Target, a lipoyl-binding domain-containing protein from Chloroflexota: MRVPVEMPRLGYDTEVGKIGNWTAKVGDTVTAGQPIGELETEKATVEFESPAAGTLVEIVHPAGAEVAVGTVIAFVEDGK

Starting antibody Fv, heavy and light variable domains: VH: EVKLEESGGGLVQPGGSMKLSCAASGFEFSFVRMDWVRQSPEKGLEWVAEIENKAFDYAIHYAESVKGRFTVSRDDSKSSVYLQMNSLRAEDTGIYYCSGPSMFYWGQGTLVTVSA VL: QVVLTQSPGIMSASPGEKVTITCSASSSVTDMYWFQQKPGTSPKLWIYSASKLASGVPARFRGSGSGTSYSLTISRMEAEDAATYYCQQYGSSSVTFGGGTKLEIK

Backbone model:
Amino acid sequence: MRVPVEMPRLGYDTEVGKIGNWTAKVGDTVTAGQPIGELETEKATVEFESPAAGTLVEIVHPAGAEVAVGTVIAFVEDGK
Amino acid sequence: EVKLEESGGGLVQPGGSMKLSCAASGFEFSFVRMDWVRQSPEKGLEWVAEIENKAFDYAIHYAESVKGRFTVSRDDSKSSVYLQMNSLRAEDTGIYYCSGPSMFYWGQGTLVTVSA
Amino acid sequence: QVVLTQSPGIMSASPGEKVTITCSASSSVTDMYWFQQKPGTSPKLWIYSASKLASGVPARFRGSGSGTSYSLTISRMEAEDAATYYCQQYGSSSVTFGGGTKLEIK
Repeated sequence: MRVPVEMPRLGYDTEVGKIGNWTAKVGDTVTAGQPIGELETEKATVEFESPAAGTLVEIVHPAGAEVAVGTVIAFVEDGK
Repeated sequence: EVKLEESGGGLVQPGGSMKLSCAASGFEFSFVRMDWVRQSPEKGLEWVAEIENKAFDYAIHYAESVKGRFTVSRDDSKSSVYLQMNSLRAEDTGIYYCSGPSMFYWGQGTLVTVSA
Repeated sequence: QVVLTQSPGIMSASPGEKVTITCSASSSVTDMYWFQQKPGTSPKLWIYSASKLASGVPARFRGSGSGTSYSLTISRMEAEDAATYYCQQYGSSSVTFGGGTKLEIK
């Protein structure tokens, strides 16, 4: 199944996130909880993780994109 | 297979309380955000609440129509999400779904009827 | 918060007809999602990121639009396409759905 990676809510009042970098690329094998990219914040860079073990098959929003919390930003195919 | 199974719905009087449960399997529950969405003939689909995973401090957000009356929670050790509903009103009547991530997976729903 | 207005609320189409369902947002959104729901079942993701078909969705479906104006199009209506379709967006402070479009087969 394709498991969506979503823009997370970093804090109670956070509404939008910015993708700073993708540290995995399409075709990579990933594990659940593996860092696959970084969010850009005013204070620090925050990693976000794969929600599943499998293959990163699509990046929906590239680095530099700023999207609402909950937006699908990538897919991991878990083969189930 | 991904499975989400809601339970705990039923008939309740206005002003009453009810707790819904959603058991998840077939994915890494502890790494995903979960949502509650309800559906009624009058209002259609209506988002209710969200709860983030541990990496994001279990951040919670509610629809304005339920804020102060509903409480979402999760137990990652049981792969479960819950919705405590208090001060129920007739307009809270509907089918309640748990869903996620990004509403890609949905349970079958559990019916909540708020009626005198 | 963003209000999504779908049109029409209900419509009928004969097999083979082109169907277009619209979703208008009260302010600009970056992504639009569409769900299909048949009676007695839960919603299914149908279209994501405005124009991308979810897995298993027939190629006769197309999503399009940007900003405040979005549509779902079926190039040739099939009996199995009779369902209610909902648009949905992630807003800065909330998630909202359109009111739905009930599509019936003639």

The site spans the target's N-terminal stretch, including P4, E6 and R9, and a neighboring surface formed by E58, V60, G70, T71, V72 and F75. The heavy chain mainly covers the former and the light chain the latter. Antibody residues are labeled heavy or light and numbered sequentially along each chain. All structures here are models, and every effect on binding is a prediction rather than a measurement. Each step is compared with the parent sequence, the best design up to that point.

## Step 1: light Y48W and light S92K

With light Y48W and light S92K together, predicted affinity falls. The framework tyrosine hydrogen-bonds to target E58 and lies against F75. Tryptophan adds contact with target V60 and V72 but gives up that bond. In CDR-L3, lysine only grazes target E15, which serine contacted, and forms no salt bridge. Either mutation could be responsible, and neither is kept.

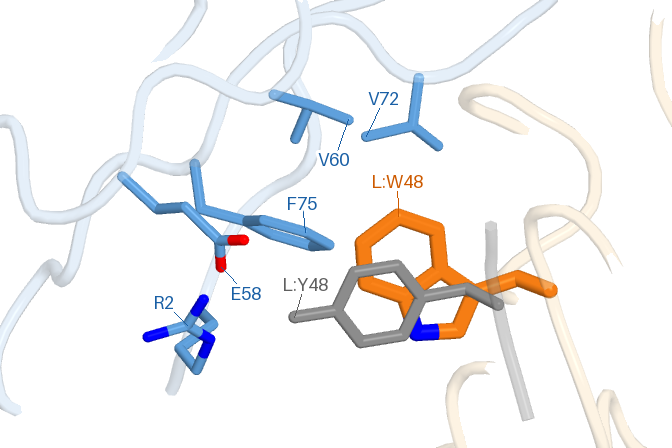
Light Y48W near target E58, V60, V72 and F75, with the old side chain gray, the new one orange and target residues blue. Throughout, dashed lines are the polar contacts of just the one model drawn; the text goes by what most predictions agree on, which may be fewer bonds.

## Step 2: heavy G26A

Heavy G26A is favored by the calculation and enters the parent sequence. This CDR-H1 position is peripheral: glycine brushes target K80, and alanine brushes M1 and D78 as well. Nearby, heavy F27 gains contact with target M1, while heavy E28 leaves A32. Alanine may restrict the loop's flexibility, but the contacts offer no clear explanation.

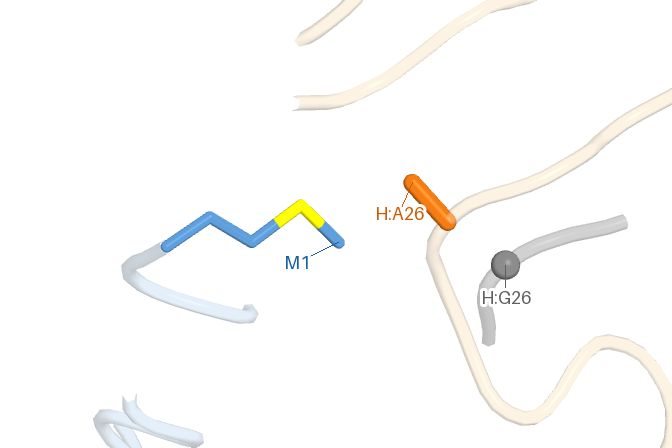
Heavy G26A beside target M1.

## Step 3: light Y48I

The predicted effect of light Y48I is strongly negative, so tyrosine stays. Isoleucine contacts target V72, but the hydrogen bond to E58 and the contacts with V60 and F75 all disappear. A short, branched hydrocarbon apparently cannot replace a ring that covers this hydrophobic patch and carries a hydroxyl to the acid at its edge.

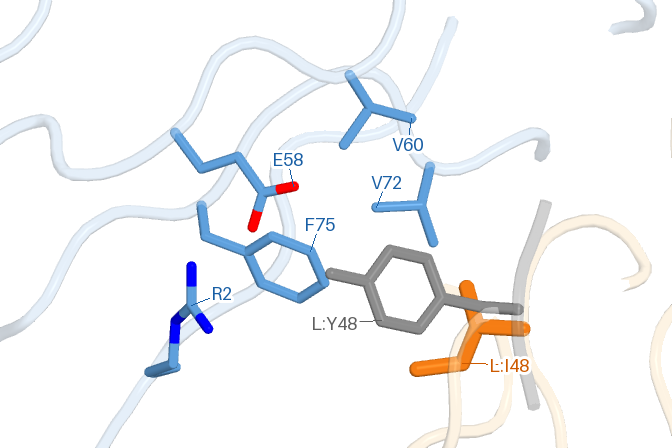
Light Y48I with target R2, E58, V60, V72 and F75.

## Step 4: heavy P101Y and light Y90R

Computed binding goes down with heavy P101Y and light Y90R, and both are discarded. In CDR-H3, proline rests against target P4 and E6, whereas tyrosine contacts M1, V3 and P4. Neighboring heavy S102 loses its backbone hydrogen bond to target E6. In CDR-L3, arginine replaces the ring's contact with target G70 and T71 by a hydrogen bond to the G70 backbone. The cost cannot be divided between the mutations.

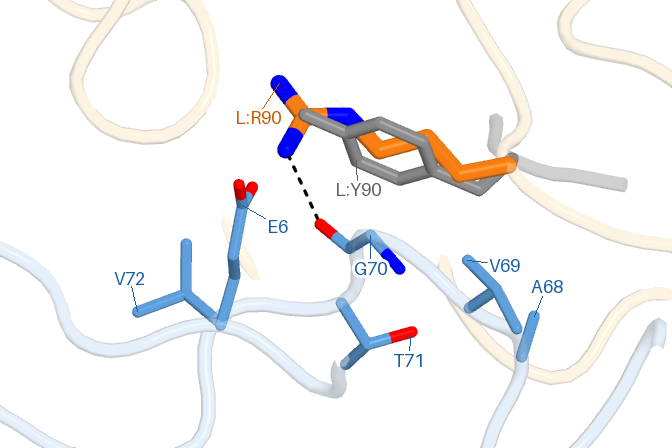
Light Y90R near target A68, V69, G70 and T71.

## Step 5: light Y48R

Light Y48R is computed to be unfavorable and is not retained. Arginine forms a salt bridge with target E58 and preserves the F75 contact, but it loses V60 and brings a positive charge close to target R2. Tryptophan, isoleucine and arginine each supply only part of what tyrosine does here, suggesting that the position needs both hydrophobic coverage and an uncharged partner for E58.

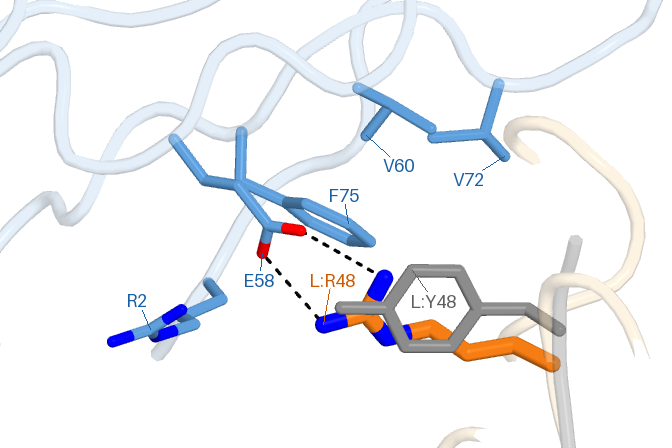
Light Y48R among target R2, E58, V60 and F75.

## Step 6: light D31T

Light D31T leaves predicted affinity essentially unchanged. The CDR-L1 aspartate hydrogen-bonds to target H61 and contacts T71, while threonine only skims T71. Elsewhere, light K52 loses its salt bridge to target E58, and light S92 gains a backbone hydrogen bond to target R9. These changes may offset one another, or the H61 bond may contribute little. The parent sequence keeps aspartate.

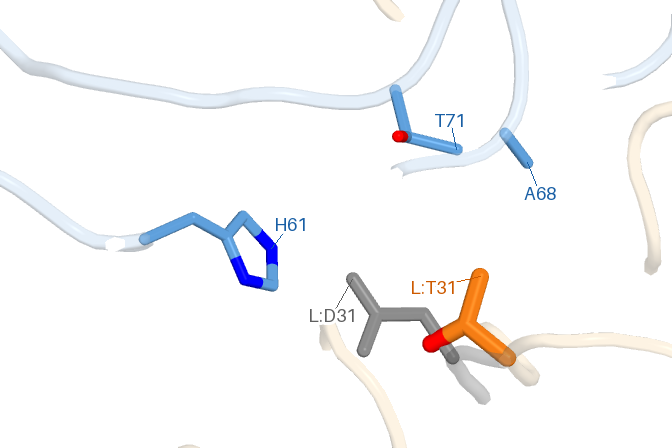
Light D31T with target H61, A68 and T71.

## Step 7: heavy P101T

Predicted affinity falls sharply with heavy P101T, which is set aside. Threonine still contacts target P4 but no longer E6, and heavy Y105 loses its hydrogen bond to the target R2 backbone. The direct change looks small for so large an effect. Proline restricts backbone geometry, so its main role may be to hold CDR-H3 in a shape that fits the target.

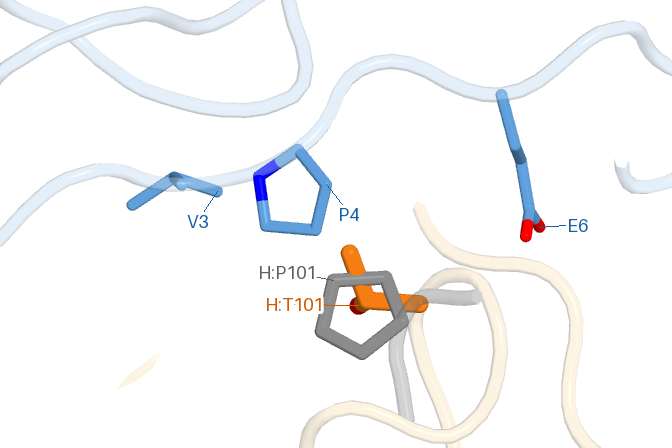
Heavy P101T next to target V3, P4 and E6.

## Step 8: heavy Y105F

For heavy Y105F the predicted effect is positive, and the mutation is carried forward. Removing the hydroxyl from this CDR-H3 residue eliminates the hydrogen bond to the target R2 backbone, while the ring stays against M1. In CDR-H2, heavy E50, E52 and F56 gain contacts with target R9, P8 and F48, respectively. The lost bond may not have repaid the cost of removing water from the hydroxyl, although the distant adjustments could also contribute.

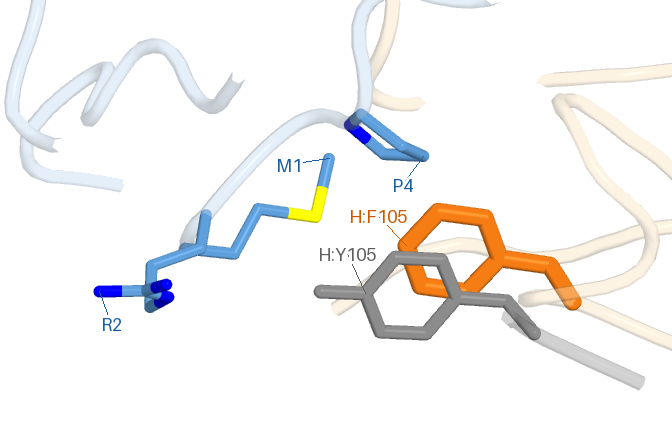
Heavy Y105F beside target M1, R2 and P4.

## Step 9: heavy R33K

Computed binding holds about level with heavy R33K, and the parent sequence stands. Both CDR-H1 side chains lie against target E6 and form a salt bridge with it. The lysine variant lacks the backbone hydrogen bond to E6 but also avoids arginine's close approach to the like-charged target R9. The positive charge paired with E6 seems more important than the group that carries it.

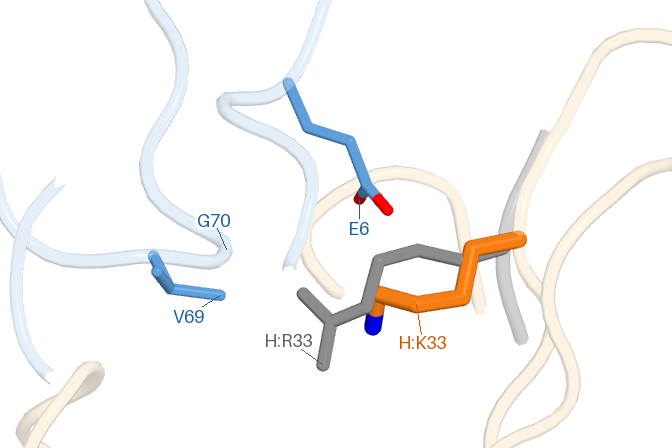
Heavy R33K with target E6, V69 and G70.

## Step 10: heavy F56W and heavy F104V

Predicted affinity rises with heavy F56W and heavy F104V, and both join the parent sequence. In CDR-H2, tryptophan keeps phenylalanine's contacts with target P8, L10 and F48 and extends to V46. In CDR-H3, valine retains target P4 but relinquishes V72 and F75, while light Y48 regains target V60. The larger ring may cover its hydrophobic patch better, and the smaller valine may ease crowding, but neither is tested alone.

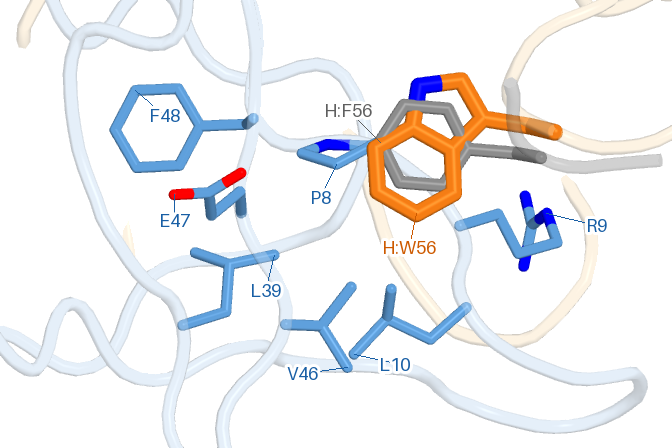
Heavy F56W near target P8, L10, V46 and F48.

## Step 11: heavy R33N and heavy S102F

The combination of heavy R33N and heavy S102F is strongly disfavored by the calculation and is dropped. Asparagine scarcely reaches target E6, and the salt bridge is gone. Phenylalanine spreads across target P4, E6, G70, T71 and V72 and keeps the backbone hydrogen bond to E6, but it lacks serine's other bonds to E6 and the G70 backbone. Heavy E50 also comes close to the like-charged target E6. Together the mutations strip that acid of polar partners, which added nonpolar contact probably cannot offset.

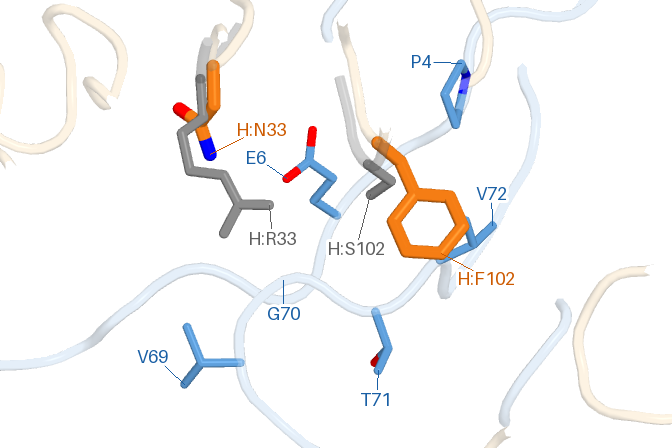
Heavy S102F and heavy R33N around target P4, E6, G70, T71 and V72.

## Step 12: heavy V32L and heavy R33K

Heavy V32L with heavy R33K is computed to be favorable, and the pair is adopted. Valine only brushes target P51, and leucine brushes V3 as well. Lysine again maintains the salt bridge to target E6 without the backbone hydrogen bond. Its neutral result in step 9 points toward leucine, perhaps through better filling beneath CDR-H1. However, the parent sequence has changed since then, and such faint contacts do not settle the cause.

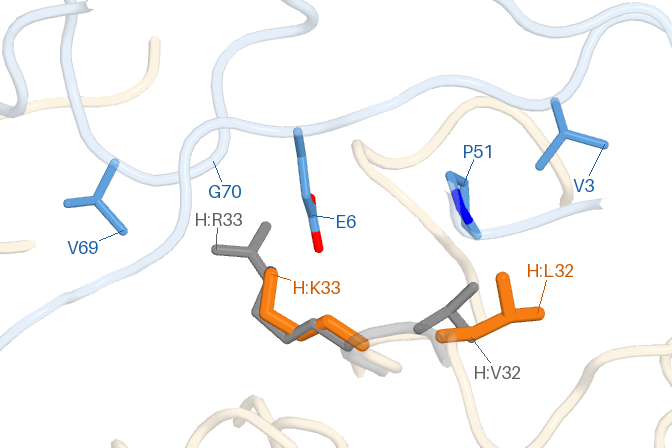
Heavy R33K and heavy V32L with target V3, E6 and P51.

## Step 13: heavy E28L and light Y90Q

Heavy E28L and light Y90Q have a negative predicted effect, so neither is kept. Glutamate in CDR-H1 contacts target A32, whereas leucine sits only loosely near A32, P51, A52 and A53. Glutamine touches target G70 and hydrogen-bonds to its backbone but loses T71. As in step 4, a backbone bond replaces the tyrosine's broader contact. The ring may be the better fit, though both comparisons include a second mutation.

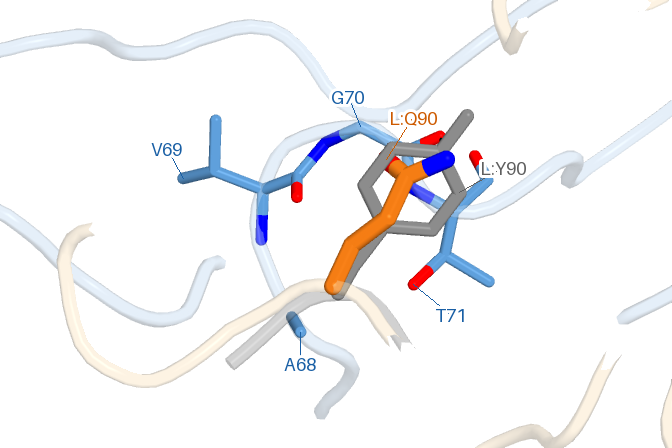
Light Y90Q near target A68, V69, G70 and T71.

## Step 14: light G91S

Light G91S is computed to be roughly neutral and is not taken up. The CDR-L3 glycine has only marginal contact with target A68, and serine makes no persistent contact with the target. Heavy S102 also loses one hydrogen bond to target E6, without an evident penalty. The position appears to contribute little directly.

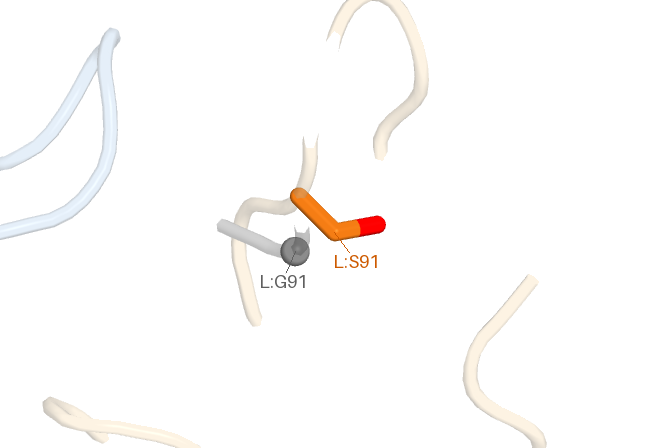
Light G91S, with no target residue close enough to be drawn.

## Step 15: heavy E52V and heavy P101M

With heavy E52V and heavy P101M, computed binding goes down steeply, and the parent sequence is unchanged. Valine removes a negative charge near target E6 but makes no lasting contact of its own. Methionine reaches target E6 and P51 in addition to P4, while heavy S102 loses P4. The result agrees with a structural role for proline, as inferred in step 7, although loss of the glutamate may also matter.

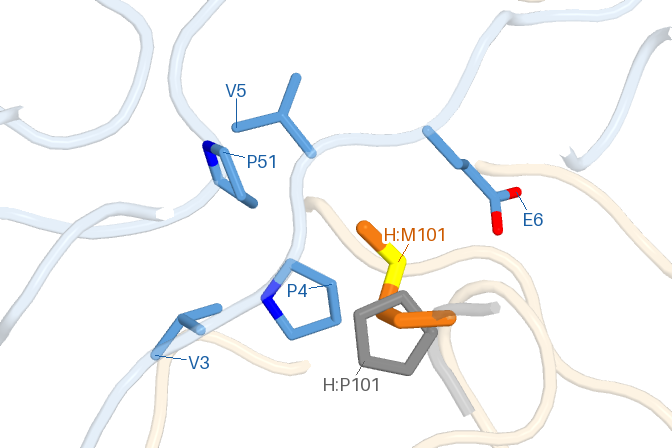
Heavy P101M with target V3, P4, V5, E6 and P51.

## Step 16: heavy S102M

Heavy S102M is computed to be highly unfavorable and is discarded. Serine sits against target P4 and hydrogen-bonds to E6 and the G70 backbone. The methionine variant yields no reliable model of the complex, so its contacts cannot be described. Taken with the phenylalanine in step 11, this suggests a confined polar site that suits a small hydroxyl-bearing residue.

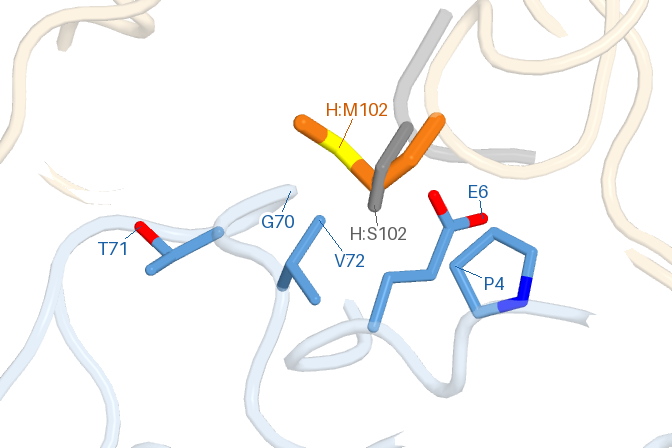
Heavy S102M near target P4, E6, G70, T71 and V72.

## Step 17: heavy F27I and heavy V104S

The calculation disfavors heavy F27I with heavy V104S, and neither is carried forward. Heavy F27 has no consistent target contact in the parent sequence, and isoleucine just grazes target V3. Serine touches target P4 as valine does, but heavy P101 and F105 both lose P4, and heavy E28 loses target A32. A polar residue may weaken the nonpolar cluster around P4, or the missing ring may unsettle CDR-H1.

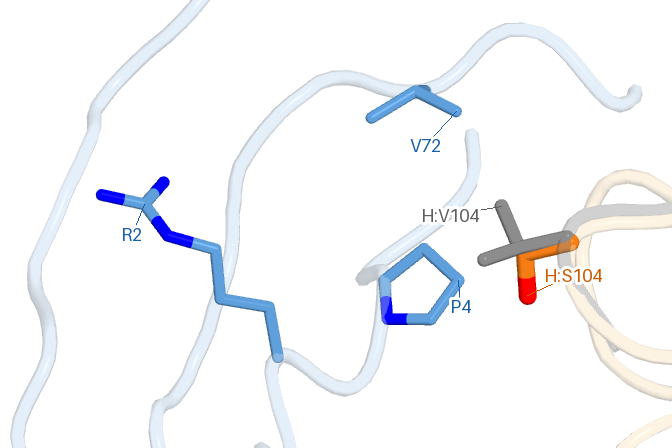
Heavy V104S beside target R2, P4 and V72.

## Step 18: light S49R

Predicted affinity falls markedly with light S49R, and serine is retained. This CDR-L2 serine lies just within reach of target V60 and H61. The arginine variant cannot be placed on the target with confidence. A long, charged side chain may not fit beside this largely hydrophobic surface, but no dependable contacts are available to confirm that.

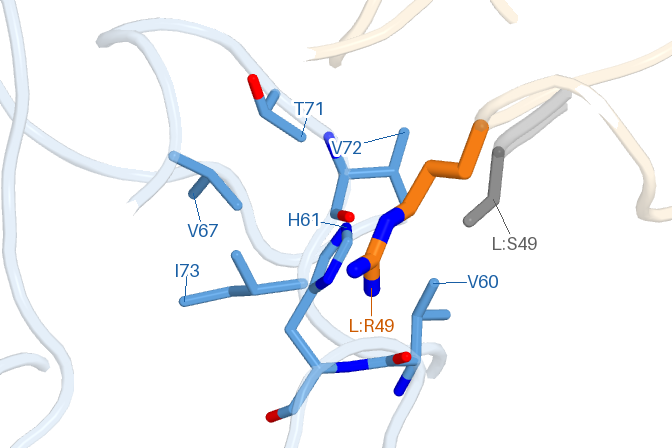
Light S49R laid onto the earlier design's pose, with target V60, H61, V67, T71, V72 and I73.

## Resulting design and site preferences

The best design overall is the one from step 12: VH: EVKLEESGGGLVQPGGSMKLSCAASAFEFSFLKMDWVRQSPEKGLEWVAEIENKAWDYAIHYAESVKGRFTVSRDDSKSSVYLQMNSLRAEDTGIYYCSGPSMVFWGQGTLVTVSA VL: QVVLTQSPGIMSASPGEKVTITCSASSSVTDMYWFQQKPGTSPKLWIYSASKLASGVPARFRGSGSGTSYSLTISRMEAEDAATYYCQQYGSSSVTFGGGTKLEIK

It carries heavy G26A, V32L, R33K, F56W, F104V and Y105F, with the light chain unchanged. Its computed binding is far better than that of the starting Fv, and its interface is modeled with confidence.

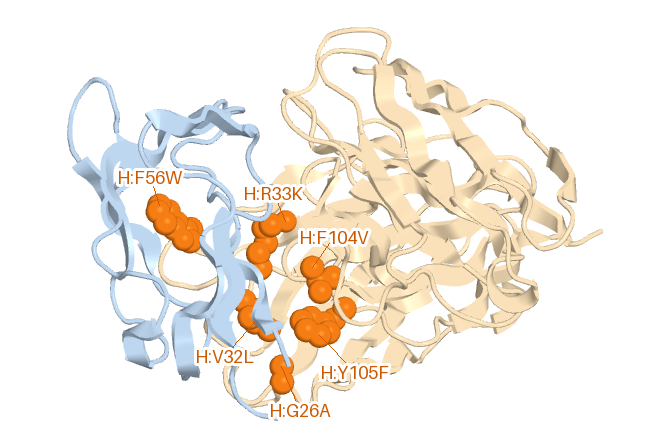
The whole final complex, with the target pale blue, the antibody pale orange and side chains that differ from the start as orange spheres.

The predictions favor polar partners around target E6: lysine or arginine at heavy 33, and a small serine at heavy 102 that also bonds to the target G70 backbone. Target P4 is best met by nonpolar residues, with proline at heavy 101, valine at heavy 104 and phenylalanine at heavy 105. Heavy W56 covers the hydrophobic patch of target P8, L10, V46 and F48, though its benefit is seen only together with heavy F104V. Heavy E50 pairs with target R9 throughout the comparison of starting and final models, but is never mutated.

On the light chain, the predictions favor tyrosine at 48, where it bonds to target E58 and covers V60 and F75. Tyrosine at light 90, against target G70 and T71, has more tentative support. The changes to avoid are replacing heavy P101 or light Y48, placing bulky residues at heavy 102 or arginine at light 49, and depriving target E6 of its polar partners. An added contact or hydrogen bond does not by itself raise predicted affinity, and modest changes at the rim, such as heavy G26A, can help.